# Mutating an antibody against a Bacteroidota cofactor biosynthesis protein

The surface this antibody covers combines a helix rich in charged side chains, the edge of a neighbouring sheet, the N-terminus and part of a helix near the C-terminus. It belongs to a dinitrogenase iron-molybdenum cofactor biosynthesis domain-containing protein from a Bacteroidota bacterium. All structures and outcomes here were computed, and none was tested by experiment.

Target sequence: MRIAFALNIDGEFEKTHFGDADKYCIYNYANGELNLLFEEVNQFKSMDEESVHGKKEKADQIIKFLEDKTVTVLVSRQFGENVRYIASLFIPVKVKEEVPEKVKAILIKHMRWLQDEIENHSERYNMFVMDRGILKQAVKKPRV

Starting antibody Fv: VH: QVQLVQSGAEVKKPGSSVKVSCKASGYTVTIYSVHWVRQAPGQGLEWIGYIINTNFGPEYNQKFKDKATITADESTNTAYMELSSLRSEDTAVYYCARLSKRDSYWGQGTLVTVSS VL: DIQMTQSPSTLSASVGDRVTITCSASSSVALLHWYQQKPGKAPKLLIYTIKKLASGVPARFSGSGSGTEFTLTISSLQPDDFATYYCHQLFETPFTFGQGTKVEVK

This is the structural model for those sequences.
């Protein structure tokens, strides 16, 4: 399972939108650990976002890039208005003030939740929300 | 439009080497990965390895670690796979491919025949 | 390494038949794809991420399963569907294929 962290140049989570990240750190889960596979500069960061078309094009390029790296989980402070589209492709994990090392530990602890979500989703993944070091799953509406 | 165009068929003697090229268009090989897959005559598909980008180098299936060397040239937008110490068992069609979560683009395949 | 085992290896069927191909993984995978391959051609993606239909693929193809057991189903076999089918995991390197299932004319 590959997990991407949307980070700024200082290695903290990007404060605005996953598409504004300076880089993506892609981790692989194996043998109870998250190990860094590779770190990719966000080559799409400087794309024009002034227009609606430019915003969509930038997001699409970043999404296609992450899909090429076989990413399953996207970890960011914000997903913006693309969150429904993101959730159709990746498990979105929203973080707040947690630092990357803390987030890694919490995701390892709850890896079964992520695996269950992959296996049991319908059209979109449910979002996971981390706040003050506690991971929670966003509540699904009951289906009849 | 993504296209992968491979070099032509090769006939090689045992103990020699071959370098198969894969020219990409419609995407950049240093941004997107290139996978290599082989298919021996009448056999199934085998994943050889891939190159993610030039900064982190390639990753190999352990079976092919000492057989294959995967590289990419950004200036020509071309990926390469070199097979060394060829044996008759290396006779196969070799594909380059872009394999992602929901996209699949394949080269036309390159037949490498190893015979004495 | 995650081993992918397909069943059956060969299947004889007639047009209109319901065809079922299974794929078993040696450990749990989340990214499982199904490919179709015809002689002399590169593989074509049919199903991605277990059950999602690839662009331009007919609705008679479906995927199902979870964990280690996966199924490709063709609800009503058409003449164009005689081919070899492969499952493929893109979850953990090496990204292994199943050995293939040949669907041939009965």
């Amino acid at each position: 399972m590959r997990i991407a962290f949307a980070l700024n140049i200082d290695g903290e989570f990007e404060k605005t939108h996953f598409g504004d990240a300076d880089k993506y750190c892609i981790y692989n889960y194996a043998n109870g650990e998250l190990n860094l596979l590779f770190e990719e500069v966000n080559q799409f960061k400087s794309m024009d976002e002034e227009s609606v078309h430019g915003k969509k094009e930038k997001a699409d390029q970043i999404i296609k890039f992450l899909e090429d790296k076989t990413v399953t989980v996207l970890v960011s402070r914000q997903f913006g208005e693309n969150v429904r589209y993101i959730a159709s492709l990746f498990i979105p994990v929203k973080v707040k003030e947690e630092v990357p090392e803390k987030v890694k530990a919490i995701l390892i602890k709850h890896m079964r939740w992520l695996q269950d979500e992959i296996e049991n989703h319908s059209e979109r993944y449910n979002m996971f929300v981390m706040d003050r070091g506690i991971l929670k799953q966003a509540v699904k509406k009951p289906r009849v | 439009q993504v296209q992968l165009v491979q070099s032509g068929a090769e006939v090689k003697k045992p103990g020699s080497s071959v370098k198969v090229s894969c020219k990409a268009s419609g995407y950049t090989v240093t941004i997107y990965s290139v996978h290599w897959v082989r298919q021996a005559p009448g056999q199934g598909l085998e994943w050889i390895g891939y190159i993610i980008n030039t900064n982190f180098g390639p990753e190999y299936n352990q079976k092919f670690k000492d057989k294959a060397t995967i590289t990419a040239d950004e200036s020509t937008n071309t990926a390469y796979m070199e097979l060394s110490s060829l044996r008759s068992e290396d006779t196969a069609v070799y594909y380059c491919a872009r394999l992602s979560k929901r996209d699949s683009y394949w080269g036309q395949g390159t037949l490498v025949t190893v015979s004495s | 390494d995650i081993q992918m085992t397909q069943s059956p290896s060969t299947l004889s069927a007639s047009v209109g038949d319901r065809v079922t191909i299974t794929c078993s993984a040696s450990s749990s995978v989340a990214l499982l794809h199904w490919y179709q391959q015809k002689p002399g051609k590169a593989p074509k993606l049919l199903i991605y991420t277990i059950k999602k239909l690839a662009s331009g693929v007919p609705a008679r193809f479906s995927g199902s399963g979870s964990g280690t057991e996966f199924t490709l189903t063709i609800s009503s076999l058409q003449p164009d569907d005689f081919a070899t089918y492969y499952c493929h995991q893109l979850f953990e390197t090496p990204f292994t294929f199943g050995q293939g299932t040949k669907v041939e004319v009965k």

Antibody residues are marked HC (heavy chain) or LC (light chain), and unmarked residues belong to the target. Numbering runs sequentially along each chain rather than following an antibody scheme. Each variant was made from the best design so far and compared with it.

## LC Ala30 to Pro

LC Ala30, in CDR-L1, rested against Ile118 of the target's late helix. With proline in its place, the modelled interaction got weaker, and the mutation was dropped.

Proline still touched Ile118, so the contacts do not explain the loss. Its ring restricts the backbone, which may have suited this loop poorly.

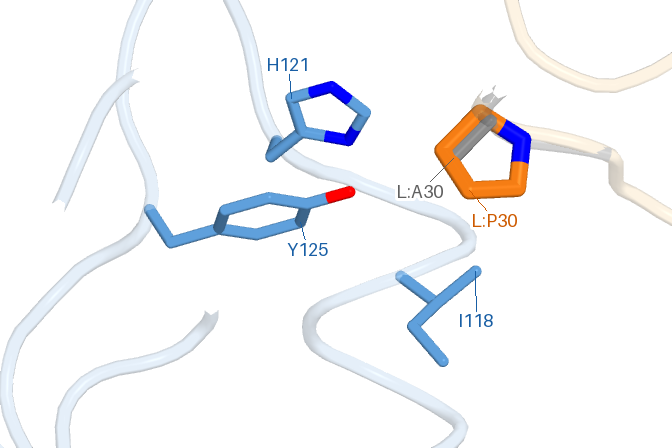
LC Ala30 to Pro near Ile118, His121 and Tyr125, with the old binder overlaid on the new pose, the old side chain gray, the new one orange and target residues blue. Each close-up shows one of several predicted models, with close polar atoms joined by dashes; the discussion ignores those that don't recur across predictions.

## HC Ser33 to Asn

In CDR-H1, HC Ser33 hydrogen-bonded to Asp68 on the charged helix. Asparagine left predicted affinity about where it was, so serine stayed.

The amide also hydrogen-bonded to Asp68, while HC Tyr32 gained contacts with Phe44 and Lys69 and HC Ile52 lost some contact with Lys69. One small polar residue apparently served as well as another.

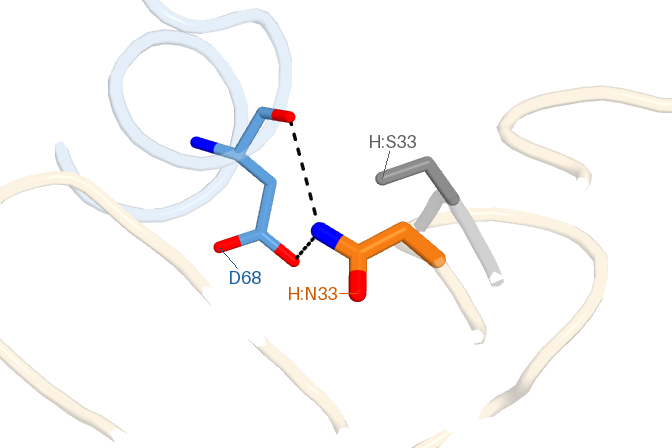
HC Ser33 to Asn beside Asp68.

## HC Ile52 to Thr

HC Ile52, in CDR-H2, lay against Phe38 and Lys69 and made a backbone hydrogen bond to the lysine. Threonine brought a predicted gain and was carried forward.

It preserved the Phe38 contact and the backbone bond, and its side chain now hydrogen-bonded to Lys69 too. Threonine is branched like isoleucine but carries a hydroxyl, which probably suits a spot between an aromatic ring and a charged amine.

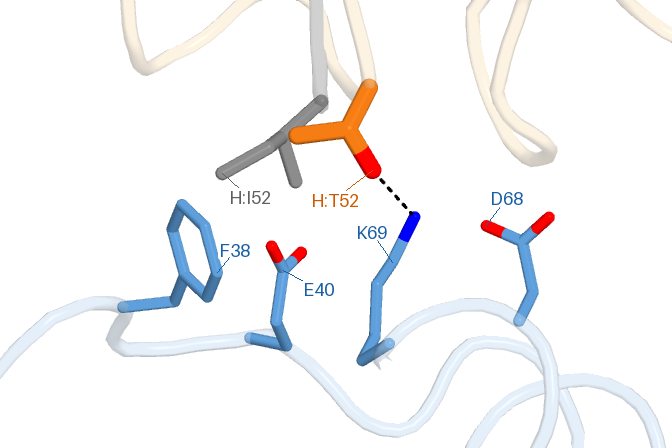
HC Ile52 to Thr among Phe38, Glu40, Asp68 and Lys69.

## HC Tyr50 to Trp

Nearby in CDR-H2, HC Tyr50 formed a hydrogen bond with Arg2. Swapping it for tryptophan made no real difference to the modelled interaction, and tyrosine was retained.

The larger ring gave up the hydrogen bond and leaned against Arg2 and Phe38. The added packing may have made up for the lost bond.

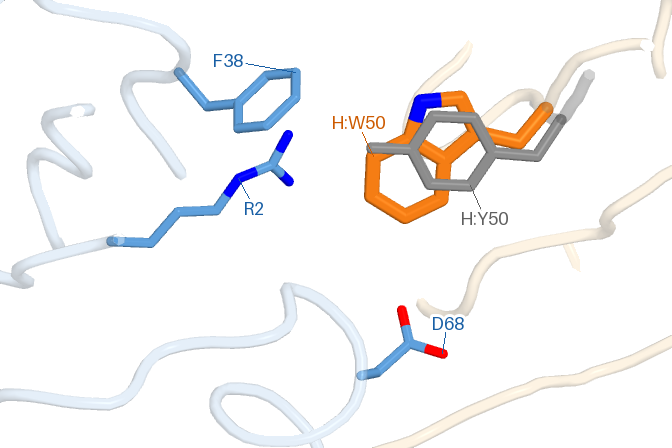
HC Tyr50 to Trp with Arg2, Phe38 and Asp68.

## HC Arg102 to Glu, LC Ser28 to Lys and LC Lys51 to Arg

HC Arg102, in CDR-H3, formed a salt bridge with Glu67, touched Leu89 and hydrogen-bonded to Tyr85. LC Ser28 in CDR-L1 bonded to Glu119, and LC Lys51 in CDR-L2 to the backbone of His121. Mutating all three caused a large predicted loss, and the variant was discarded.

HC Glu102 only grazed Tyr85. LC Lys28 paired with Glu119 but sat near the like-charged Arg112, and LC Arg51 bonded to the Ser122 backbone instead. Hydrogen bonds from HC Lys101 and LC Lys52 also disappeared. Reversing the charge opposite Glu67 is the likeliest culprit, though it was not tested alone.

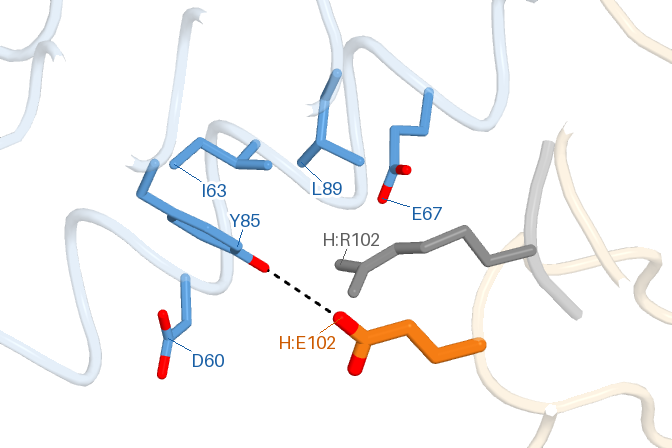
HC Arg102 to Glu near Glu67, Tyr85 and Leu89.

## LC Leu90 to Met

LC Leu90, in CDR-L3, sat against Thr70, just past the charged helix. Predicted affinity decreased sharply with methionine, so leucine remained.

Methionine merely brushed Met1, and the whole antibody shifted. HC Ile31 and HC Tyr32 lost contacts with Gln43, Phe65 and Gln61, while HC Phe56 reached Leu36 and Leu37. Leucine's branched shape may help seat the antibody in a way that an equally hydrophobic but flexible chain cannot.

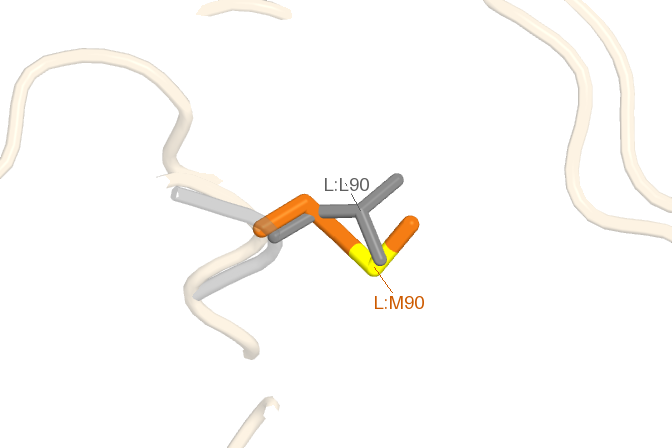
LC Leu90 to Met, with the old binder overlaid on the new pose and no target residue close enough to draw.

## LC Phe91 to Leu

The next residue along, LC Phe91, covered Met1 and Thr72. Leucine weakened the modelled interaction and was not kept.

It made only glancing contact with Met1 and Arg2, and the bond from HC Tyr50 to Arg2 was lost. The broad ring seems to span a gap that the smaller side chain leaves open.

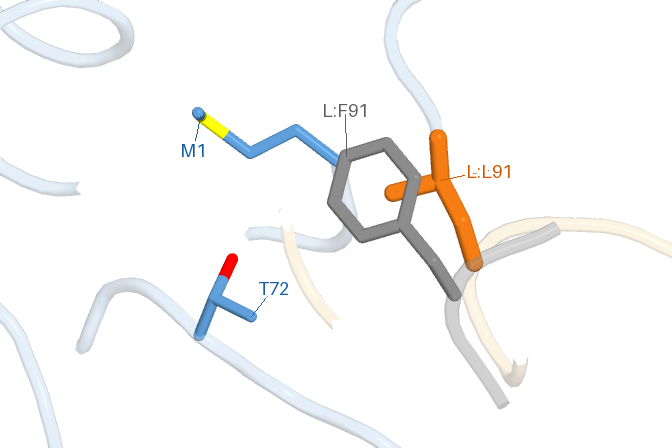
LC Phe91 to Leu beside Met1 and Thr72.

## HC Tyr50 to Phe, HC Asn53 to Thr and LC Phe95 to Met

HC Tyr50 and HC Asn53, both in CDR-H2, hydrogen-bonded to Arg2 and Glu40 respectively. LC Phe95, in CDR-L3, lightly touched Arg2 and Thr70. Together the mutations made the modelled interaction much weaker, and none was adopted.

HC Phe50 contacted Phe38 and HC Thr53 contacted Glu40, but neither kept its hydrogen bond. LC Met95 only skimmed Arg2, and contacts with Gln61, Ser88 and Glu119 were lost elsewhere. Tryptophan had given up the Arg2 bond without apparent cost, so suspicion leans toward the Glu40 bond, but the effects cannot be separated.

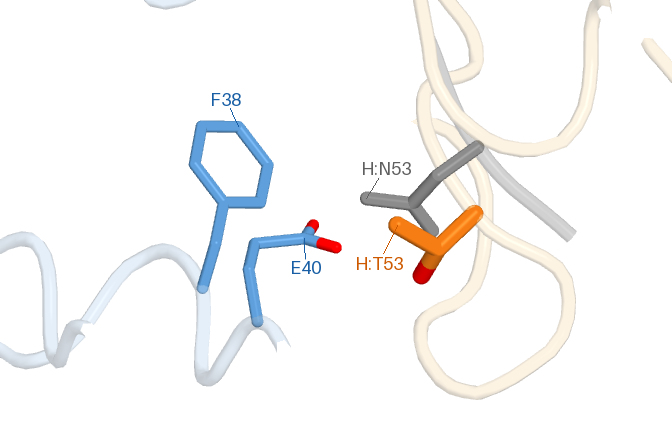
HC Asn53 to Thr next to Phe38 and Glu40.

## HC Lys101 to Ile

HC Lys101, in CDR-H3, lay along Glu67 and hydrogen-bonded to the backbones of Val71 and Leu89. Predicted affinity increased with isoleucine, and this variant became the best design so far.

Isoleucine kept the Glu67 contact and lost the hydrogen bonds, so the contacts alone do not account for the gain. Possibly those bonds never repaid the cost of taking a charged amine out of water.

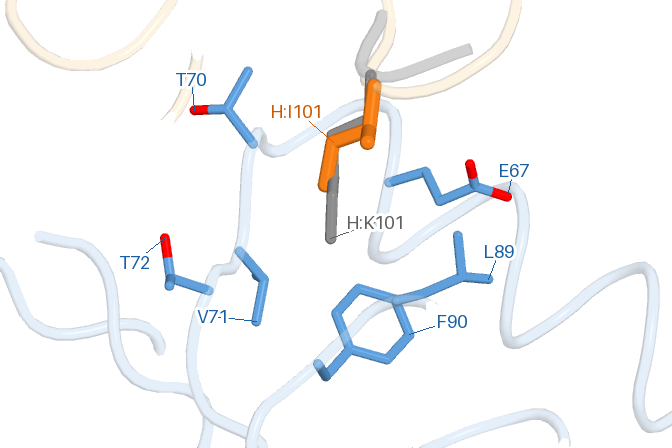
HC Lys101 to Ile among Glu67, Thr70, Val71 and Leu89.

## HC Thr28 to Ser, HC Thr52 to Glu and HC Ile101 to Lys

HC Thr28, in CDR-H1, had no lasting contact with the target. HC Thr52 touched Phe38 and bonded to Lys69, while HC Ile101 touched Glu67. The combination gave a predicted loss and was set aside.

HC Ser28 stayed out of contact, and HC Lys101 recovered its bonds to the target's backbone. HC Glu52 formed a salt bridge with Lys69 but came close to the acidic Glu40 and Asp68. That repulsion may have hurt, although undoing the previous gain could also explain the result.

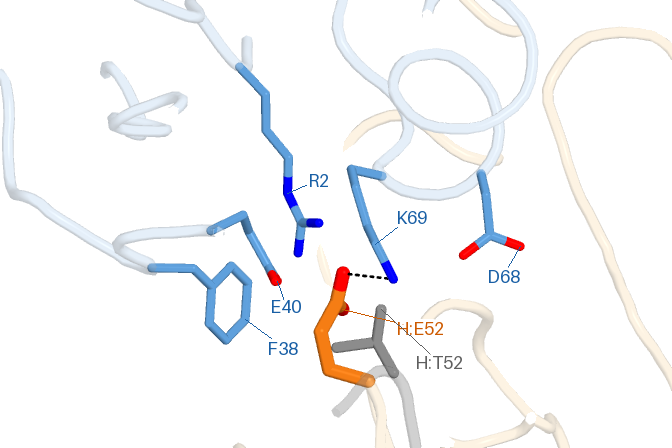
HC Thr52 to Glu surrounded by Phe38, Glu40, Asp68 and Lys69.

## HC Ser33 to Val

This variant returned to HC Ser33 and its hydrogen bonding with Asp68. With valine, predicted affinity was essentially unchanged, and serine stayed in place.

Valine touched Asp68 without bonding to it. HC Tyr32 gained contacts with Phe44, Lys64 and Lys69, while HC Ser100 lost one with Glu67. Since serine, asparagine and valine fared alike, hydrogen bonding here appears dispensable.

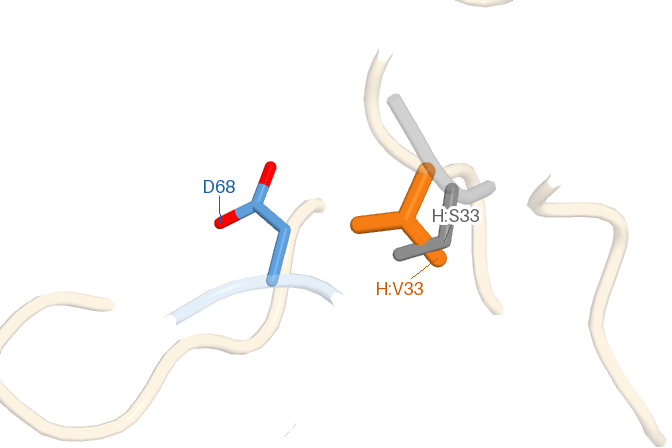
HC Ser33 to Val beside Asp68.

## HC Phe56 to Val, LC Ala30 to Tyr and LC Lys52 to Thr

HC Phe56, in CDR-H2, touched Phe38, and LC Ala30 touched Ile118. LC Lys52, in CDR-L2, bonded to the Ser88 backbone. The three mutations produced neither a clear predicted gain nor a loss, and were not taken further.

HC Val56 still reached Phe38. LC Tyr30 spread across Met1, Thr72 and Ile118 and hydrogen-bonded to Thr72. However, LC Thr52 fell out of contact and HC Tyr50 lost its bond to Arg2, so gains and losses may have cancelled.

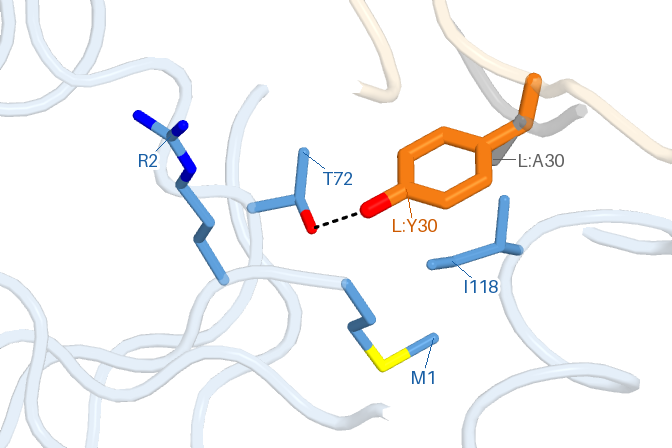
LC Ala30 to Tyr near Met1, Thr72 and Ile118.

## HC Tyr32 to Phe, HC Ser33 to Val and LC Ala30 to Gln

HC Tyr32, in CDR-H1, hydrogen-bonded to Gln61 and lay against Phe65 and Asp68. HC Ser33 bonded to Asp68, and LC Ala30 touched Ile118. The modelled interaction got stronger, and all three mutations were carried forward.

HC Phe32 lost the Gln61 bond but settled among Phe44, Lys64, Phe65 and Asp68, its backbone bonding to Lys69. HC Val33 touched Asp68. LC Gln30 extended along Gln115, Ile118 and Glu119, hydrogen-bonding to the glutamate. Valine alone had been neutral, which suggests that the phenylalanine, the glutamine or the combination was responsible.

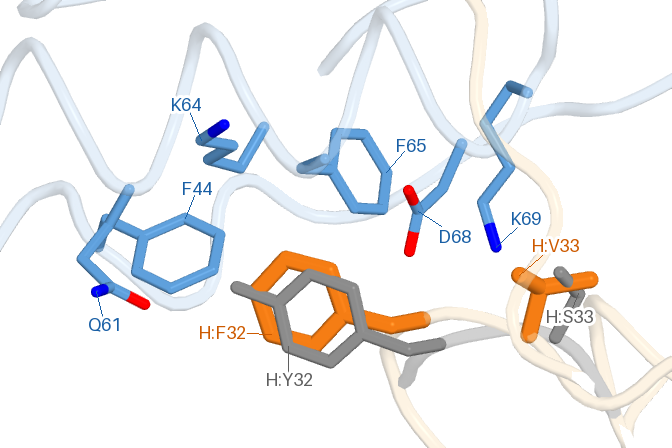
HC Tyr32 to Phe and HC Ser33 to Val near Phe44, Gln61, Lys64, Phe65, Asp68 and Lys69.

## HC Ile31 to Asn

HC Ile31, in CDR-H1, nestled against Gln43, Phe44 and Phe65, with a backbone hydrogen bond to Lys69. Asparagine led to a steep decrease in predicted affinity, and isoleucine was kept.

The new residue scarcely reached Phe65 and Lys69, and HC Phe32 lost its hold on Phe44, Lys64 and Phe65. New CDR-L2 contacts with His121 did not compensate. This aromatic patch probably needs a hydrophobic partner, which may also position the neighbouring ring.

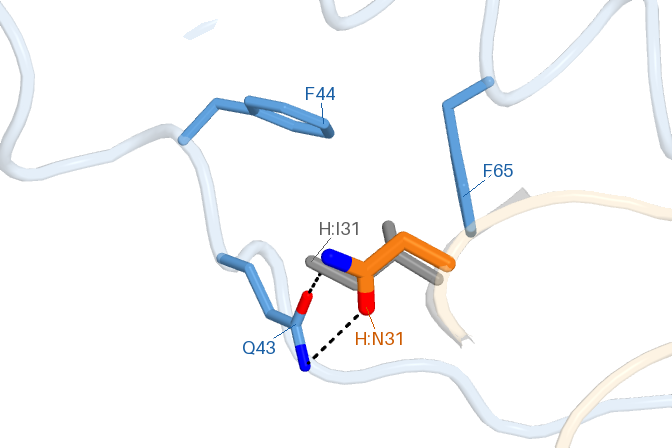
HC Ile31 to Asn facing Gln43, Phe44 and Phe65.

## HC Phe56 to Ile

HC Phe56 rested on Phe38 at the edge of the sheet. The modelled interaction held steady with isoleucine, and phenylalanine remained.

Isoleucine maintained the Phe38 contact, as valine had earlier. The position seems to accept a hydrophobic side chain with or without a ring.

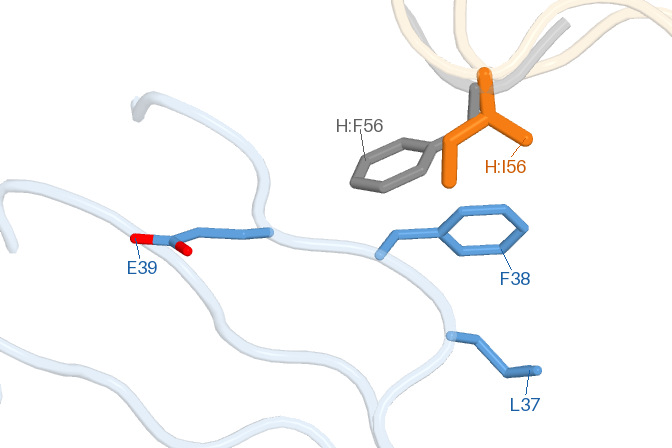
HC Phe56 to Ile beside Leu37, Phe38 and Glu39.

## The best design and what the target wants

The best design overall carried HC Tyr32 to Phe, HC Ser33 to Val, HC Ile52 to Thr, HC Lys101 to Ile and LC Ala30 to Gln. It showed a large predicted gain over the start, with a confidently modelled interface.

Final sequence: VH: QVQLVQSGAEVKKPGSSVKVSCKASGYTVTIFVVHWVRQAPGQGLEWIGYITNTNFGPEYNQKFKDKATITADESTNTAYMELSSLRSEDTAVYYCARLSIRDSYWGQGTLVTVSS VL: DIQMTQSPSTLSASVGDRVTITCSASSSVQLLHWYQQKPGKAPKLLIYTIKKLASGVPARFSGSGSGTEFTLTISSLQPDDFATYYCHQLFETPFTFGQGTKVEVK

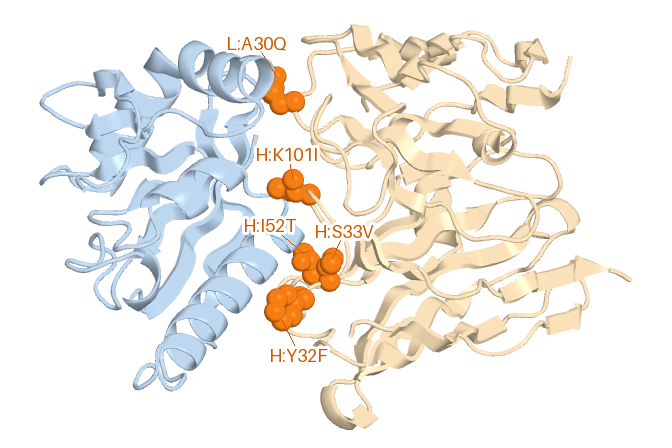
The final complex, with the target pale blue, the binder pale orange and the side chains that differ from the start shown as orange spheres.

The predictions favor hydrophobic residues of the right shape at a few anchors: isoleucine at HC 31 against Phe44 and Phe65, leucine at LC 90 against Thr70, and an aromatic ring at LC 91 over Met1. They also favor neutral side chains at two sites beside target charges, with threonine at HC 52 bonding to Lys69 and isoleucine at HC 101 against Glu67.

Evidence from combined mutations is less certain, but it supports arginine at HC 102 opposite Glu67, asparagine at HC 53 for Glu40, phenylalanine at HC 32 and glutamine at LC 30 reaching Glu119. HC 33 tolerated small polar or nonpolar residues, HC 50 took either large aromatic tried alone, and HC 56 accepted an aliphatic side chain.

The models argue against proline at LC 30, a polar residue at HC 31, methionine at LC 90, a smaller side chain at LC 91 and, more tentatively, acidic residues placed near Glu40, Glu67 or Asp68.